# Editing a minibinder against an Immunity protein 35 domain-containing protein

The target was an Immunity protein 35 domain-containing protein from Burkholderiales.

Target sequence: MTTQHTADEAVQAYLRRLEQAMDNFGSALPVNANRPPHQLAITSIDEHDFGWVYFYDSAEYVKTGDFLHSLAGNAPVIVDRTTCKLYSCGTAHPVEYYVEEFRKGVRRPL

Starting binder: SKLKREIKEVAEEIQEAAENGELSEEFANKLKKWLEILMSADDDDKKIDEIADKLIFNVEWFLSDPDISKKIEKLAKRLLDILEEFKEERSQ

Predicted complex (target, then binder):
């Protein structure tokens, strides 16, 4: 059985990998001296019988409230309480859609 | 202008998709706010190019989601086309 502390650690590790993926993404976005690397922060956690759903956004947006730092495609992460495996929600549907897919066993782990 | 009309049309379609449950309301609301900021910015404001680049990144990141429907994929790609044309007009 996974504790929330263990789930927190797993999600933080995933977010560090996601930061690197975002920093390497994009066909032509300039990276300049005035734009820091992506940093992600957990914003809320919903608990369910199966585990947790973690929400996150840009740490800069959380700290400053500057909408220009916000993320639009920041899909939440499901943590399975029994296995501690992580599953990405997509952004295209409400989170409830992806929770239902997870409950049906049709989503693949990260 | 033509581009501002196209942006408004796409924003309306994004909102309709969210109202119909075809797209997350959170995502649609963020896109709408990005587009409103872009449309309201003064043409001389250097931040417009930064805003457009950040919006393009977010739309491209969203398009990397394998679960999006073909309808939403087409809408997002149309938005990207409009944003690229917007940047090209500013560079002339």
């Amino acid at each position: 059985m996974t504790t929330q502390h263990t789930a927190d650690e797993a999600v933080q590790a995933y977010l560090r990998r996601l930061e690197q993926a975002m920093d390497n993404f994009g066909s032509a976005l300039p990276v300049n001296a005035n734009r820091p690397p992506h940093q992600l922060a957990i914003t809320s956690i919903d608990e369910h019988d199966f585990g947790w759903v973690y929400f996150y956004d840009s740490a800069e947006y959380v700290k400053t409230g500057d909408f220009l730092h916000s993320l639009a495609g920041n899909a939440p992460v499901i943590v399975d309480r029994t296995t501690c495996k992580l599953y990405s929600c997509g952004t295209a549907h409400p989170v409830e859609y992806y929770v239902e897919e997870f409950r049906k066993g049709v989503r693949r782990p990260l | 202008s033509k581009l501002k009309r196209e942006i408004k049309e796409v924003a309306e379609e994004i909102q309709e998709a969210a109202e119909n449950g075809e797209l997350s309301e959170e995502f649609a609301n963020k896109l709408k706010k990005w587009l409103e900021i872009l449309m309201s910015a003064d043409d001389d404001d250097k931040k417009i190019d930064e805003i457009a680049d950040k919006l393009i990144f977010n739309v491209e990141w969203f398009l990397s989601d394998p679960d999006i429907s073909k309808k939403i994929e087409k809408l997002a790609k149309r938005l990207l086309d409009i944003l690229e044309e917007f940047k090209e007009e500013r560079s002339q």

Every structure and outcome described here was predicted by computer, with designs judged at the binding interface, and none was measured.

## The binder's second and third helices

We begin with W34F+N58L. Binder W34, in helix 2, lay against target F67 and L68, while N58, in helix 3, touched target L71 and A72 and hydrogen-bonded to the A72 backbone. Predicted affinity fell sharply from the baseline, our best design so far. No reliable placement of the binder emerged. Leucine's side chain cannot hydrogen-bond, which may have mattered, but the edits were not separated.

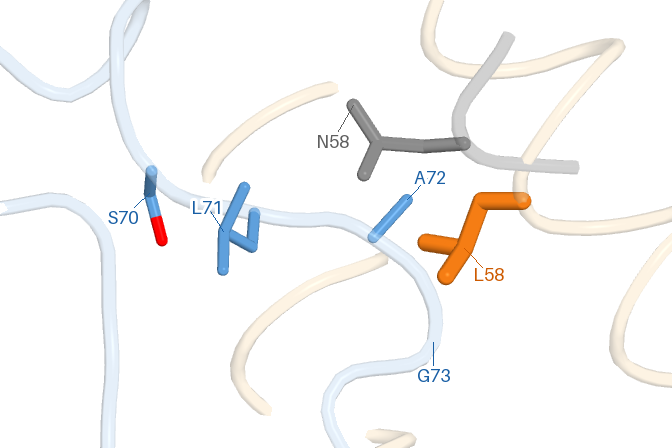
N58L beside target S70, L71, A72 and G73, with the old side chain gray, the new one orange and target residues blue. Throughout, dashed lines are the polar contacts of just the one model drawn; the discussion ignores those that don't recur across predictions.

W34N+F62W changed the same tryptophan along with helix 3's F62, which rested on target T91 and A92. This variant was flagged as probably looser than the baseline. N34 kept target F67 but lost L68, and W62 only grazed T91. Asparagine was perhaps too small and polar for its patch, and tryptophan too bulky for its own.

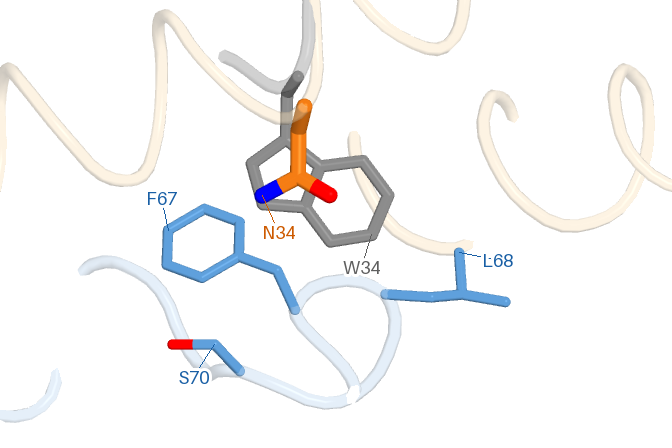
W34N beside target F67, L68 and S70.

N58Y+E60Y revisited N58 and replaced E60, a helix 3 residue lying against target F25. According to the prediction, it bound no differently from the baseline, which we kept. Y58 still touched target L71 and A72 and hydrogen-bonded to the S70 backbone instead, while Y60 added target L29. Losses elsewhere may have offset that gain.

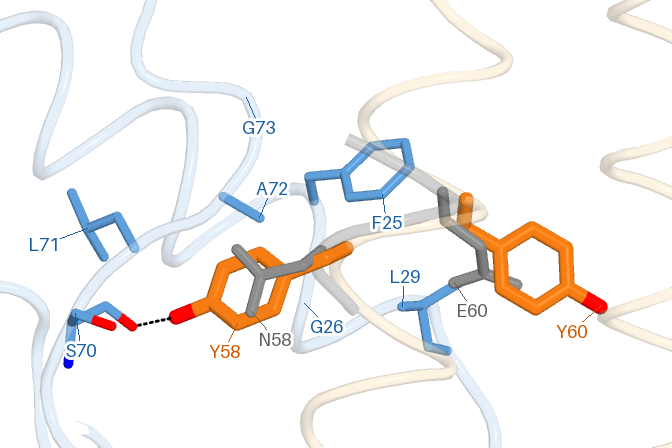
N58Y+E60Y among target F25, G26, L29 and S70 through G73.

E60A alone trimmed that neighbor of target F25 to a methyl group. Its predicted affinity roughly equaled the baseline's, and it was set aside. Alanine touched both F25 and L29 on the target, so the glutamate's charge seemed dispensable.

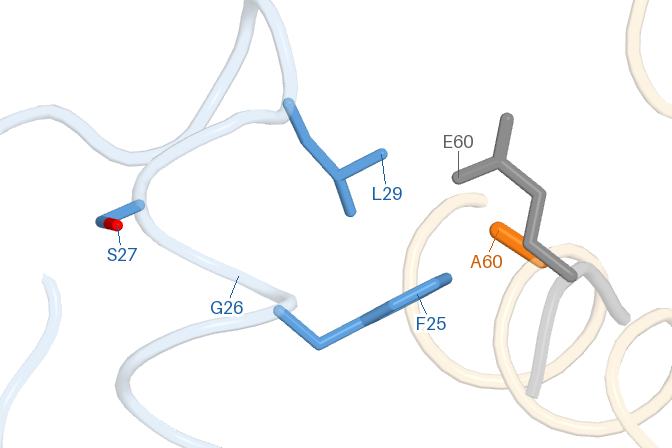
E60A near target F25, G26, S27 and L29.

## Helix 3 and the binder's loops

F57Q+N58E altered adjacent helix 3 residues: F57, nestled against target M22, F25 and H38, and N58, bonded to the target's A72 backbone. Predicted affinity went down. E58 preserved that bond and added one to target G73, but Q57 only skimmed the surface. The missing aromatic ring was the likelier cost.

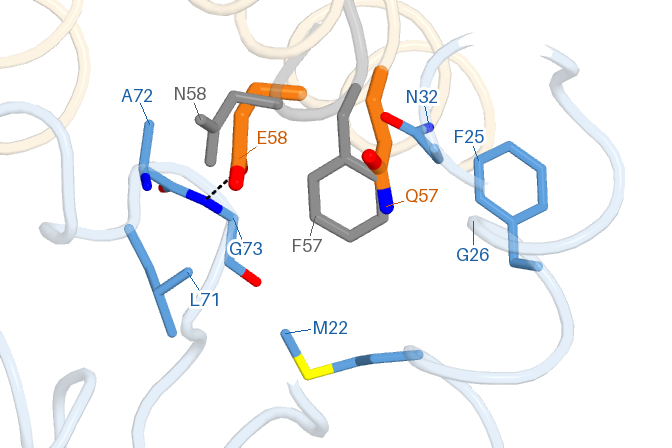
F57Q+N58E among target M22, F25, G26, N32, L71, A72 and G73.

L23F+N58S+D65A combined another change at N58 with two in loops, where L23 touched target A92 and D65 bonded to the target's T91 backbone. It came out as probably far looser than the baseline. The model could not settle on a bound arrangement. Serine may have been too short to replace asparagine, though either other edit could have contributed.

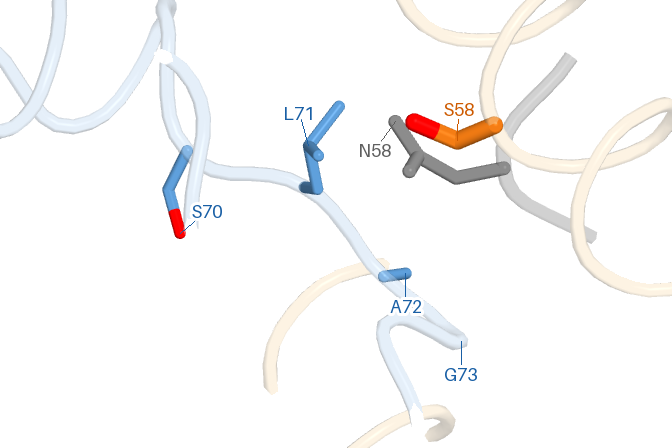
N58S beside target S70, L71, A72 and G73.

I51M+F57N+F62Q replaced hydrophobic residues along helix 3: I51 on target L68, F57 on M22, F25 and H38, and F62 on T91 and A92. The prediction had it binding much worse than the baseline. M51 kept its contact, N57 hydrogen-bonded to target R35, and Q62 bonded to target G73 and T91. These polar links apparently could not repay the lost hydrophobic contact, particularly at position 57.

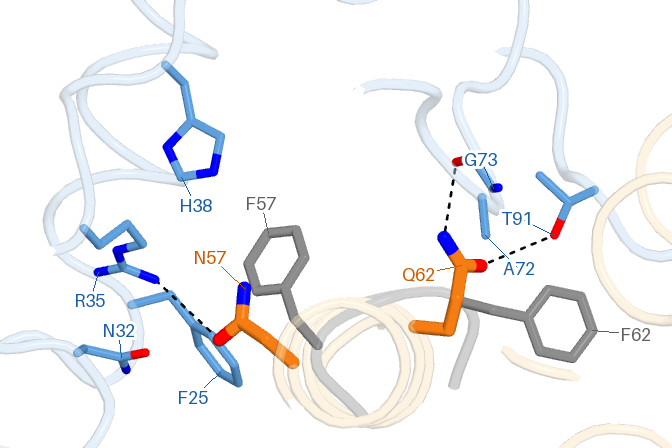
F57N+F62Q near target F25, N32, R35, H38, A72, G73 and T91.

E22Q+F62W+D65P changed loop residue E22, which brushed target A92 and H93, along with F62 and D65, both in contact with target T91. Its expected affinity trailed the baseline's. Q22 stayed marginal, W62 fitted loosely again, and P65 had no lasting contact. As in the earlier F62W variant, binder K30 lost target L71 and A72, hinting that the larger ring shifted the binder.

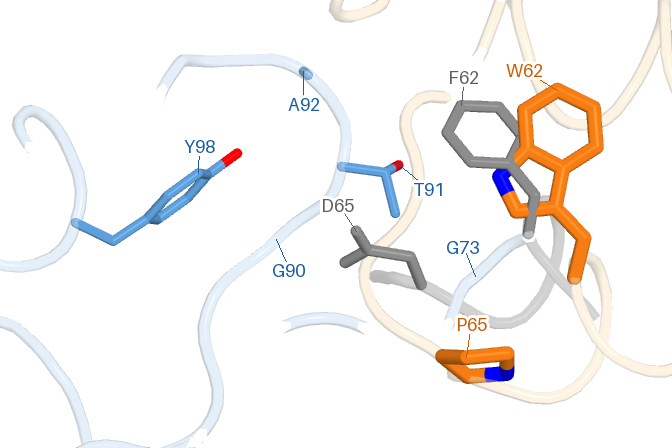
F62W+D65P near target G73, G90, T91, A92 and Y98.

## Helix 2 and the target's loops

F27L+K30F took us to helix 2. F27 covered target A72, G73 and T91, while K30 formed a salt bridge with target D57, bonded to the L71 backbone and lay along F67, L71 and A72. Predicted affinity dropped. L27 made only glancing contact, and F30 kept the nonpolar contacts without either polar link. Both losses plausibly counted.

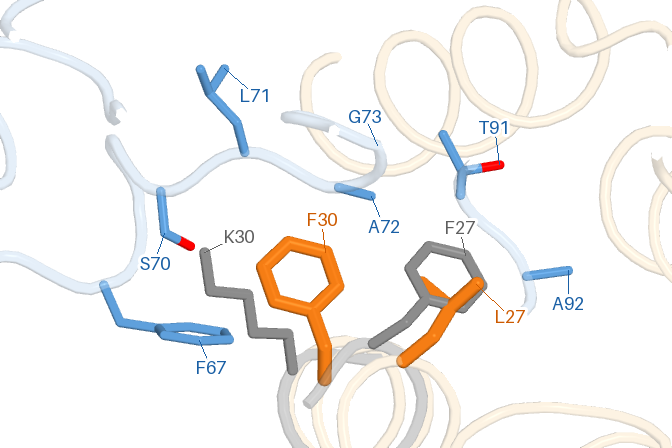
F27L+K30F among target F67, S70 through G73, T91 and A92.

S69E changed a binder loop residue that had no consistent contact with the target. It was flagged as probably tighter and became the new baseline. E69 merely brushed target H93, while binder S24 gained target P94 and binder D67 no longer sat near the like-charged target E101. The loop may have settled more favorably, but E69's own contacts did not explain the gain.

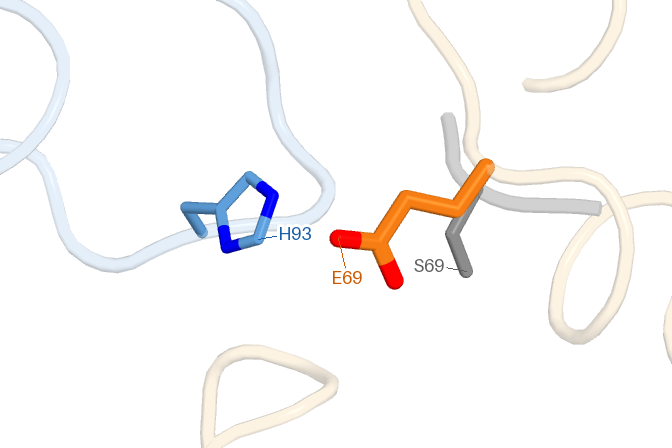
S69E near target H93.

G21L+K30E changed a loop glycine at the fringe of target H93 and the lysine paired with target D57. According to the prediction, it bound far worse than the baseline. L21 remained peripheral, while E30 lost the salt bridge and scarcely reached target F67 and L71. Placing an acid near D57 was the likely problem, although losing a flexible glycine could also have hurt.

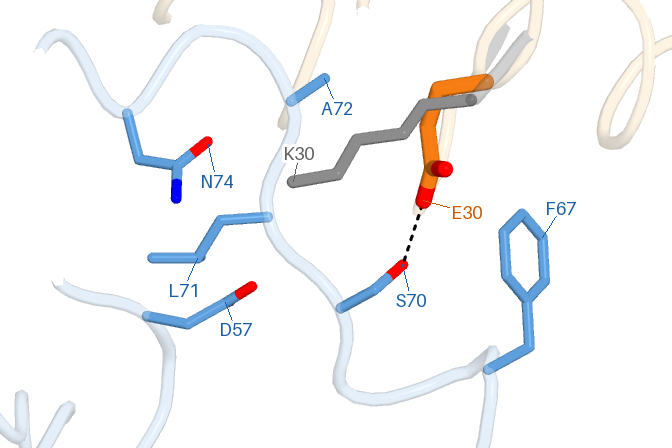
K30E near target D57, F67, S70, L71, A72 and N74.

## The patches around target F67 and F25

In W34F+I37M+E60A, the first two edits changed helix 2 residues lying on target F67 and L68. The third removed a glutamate that touched target F25 and, in this baseline, bonded to the S27 backbone. The predicted affinity exceeded the baseline's, and all three edits were carried forward.

F34 and M37 kept the same partners, A60 added target L29, and binder E50 and K54 came against target L68. Since E60A alone had been neutral earlier, a better fit on helix 2 was a plausible but unproven explanation. The result also cast suspicion on N58L in our first variant.

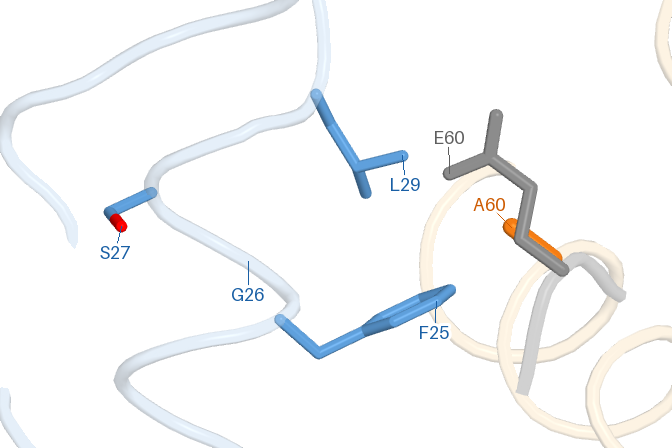
E60A near target F25, G26, S27 and L29.

F34W+A60M enlarged F34, on target F67 and L68, and A60, on target F25 and L29. Predicted affinity went down steeply. W34 kept its partners, M60 lost L29, and binder K54 ended up near the like-charged target R35. Tryptophan at 34 and tyrosine at 60 had both been accommodated earlier, so bulk alone was no explanation, and the contacts left the size of the drop unclear.

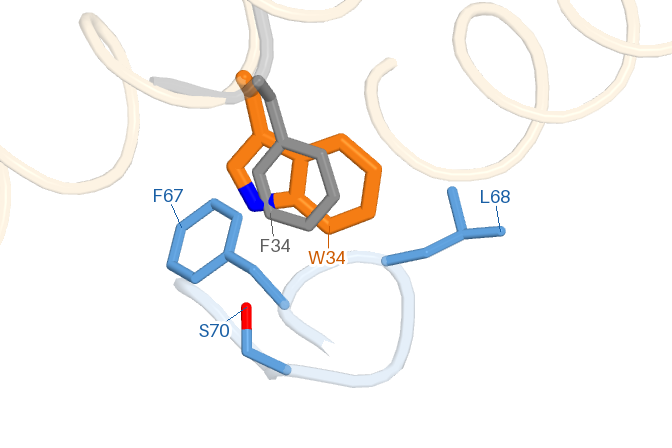
F34W beside target F67, L68 and S70.

S24A+K54E+A60H changed loop residue S24, which bonded to the backbones of target T91 and A92 and touched H93 and P94. It also replaced K54, on target L68, and A60, on target F25 and L29. This variant was rated probably far looser than the baseline. A24 made main-chain bonds to T91 and A92 but lost P94, E54 gained a salt bridge to target R35, and H60 kept its partners. Losing serine's hydroxyl may have mattered, but no clear culprit emerged.

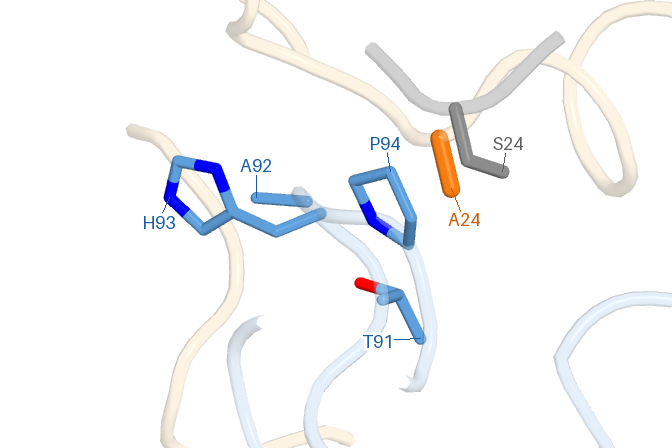
S24A beside target T91, A92, H93 and P94.

## Around target A72 and A92

F62N+I72V replaced F62, on target T91 and A92, and shortened I72, a helix 4 residue with no stable target contact. The prediction had it binding better, so it became the baseline. N62 hydrogen-bonded to the target's A72 backbone, V72 reached target A92, and binder L23 and S24 gained main-chain bonds to target A92 and T91, respectively. The smaller side chains may together have let that target loop sit closer.

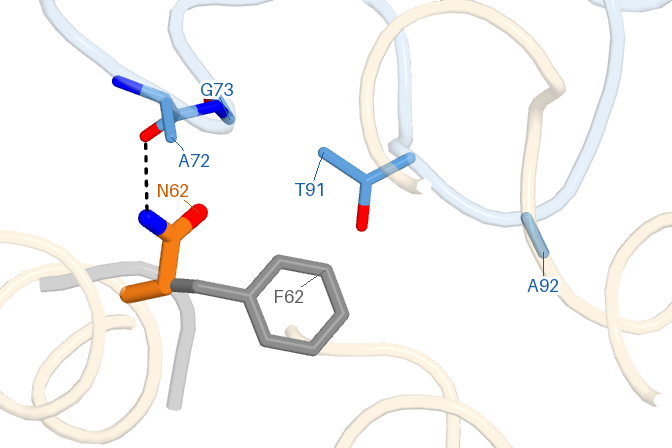
F62N among target A72, G73, T91 and A92.

K30L+F57Y+N62E changed the lysine bridging to target D57, the ring on target M22, F25, G26 and H38, and the asparagine bonded to target A72. Its expected affinity fell far short of the baseline's. No dependable complex was predicted. Losing the salt bridge fitted the earlier results at position 30, but the added hydroxyl or the new acid could have shared the blame.

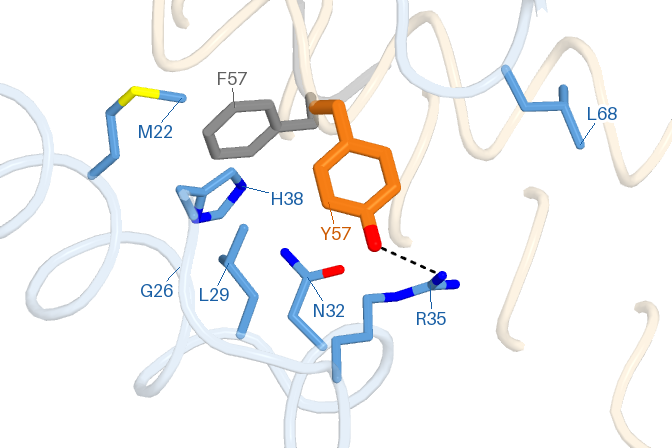
F57Y near target M22, G26, L29, N32, R35, H38 and L68.

## What the target wants

The best design carried W34F+I37M+E60A+F62N+S69E+I72V and was predicted to bind far better than the start, with a confidently modeled interface.

Final binder: SKLKREIKEVAEEIQEAAENGELSEEFANKLKKFLEMLMSADDDDKKIDEIADKLIFNVAWNLSDPDIEKKVEKLAKRLLDILEEFKEERSQ

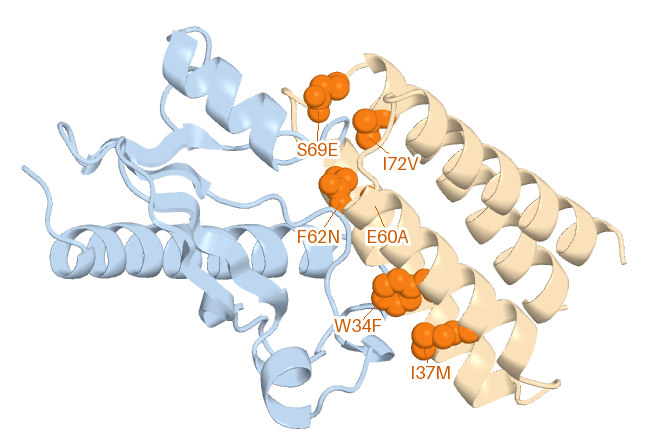
The whole final complex, with the target pale blue, the binder pale orange and side chains that differ from the start as orange spheres.

The predictions favored hydrophobic cover for two target patches. Binder F34 and M37, supported by I51, covered target F67 and L68. Binder F57 and the never-edited W61 covered target M22 and F25, with alanine sufficient at neighboring position 60.

Along the target's loops, they favored well-placed polar groups. Binder K30 paired with target D57, and N58 and N62 bonded to the target's A72 backbone, with F27 lying over A72, G73 and T91. Binder L23 and S24 made main-chain bonds to the T91 and A92 stretch, and V72 touched A92. In the final model, binder E69 also bonded to that stretch and to target Y98.

The predictions disfavored variants that removed the binder's lysine at 30, put polar residues at 34 or 57, used leucine or serine at 58, or placed tryptophan at 62. Each of those edits came with others, so these cautions remain inferences. New hydrogen bonds or salt bridges did not by themselves assure better predicted binding, and the favored designs kept the hydrophobic anchors and the lysine in place.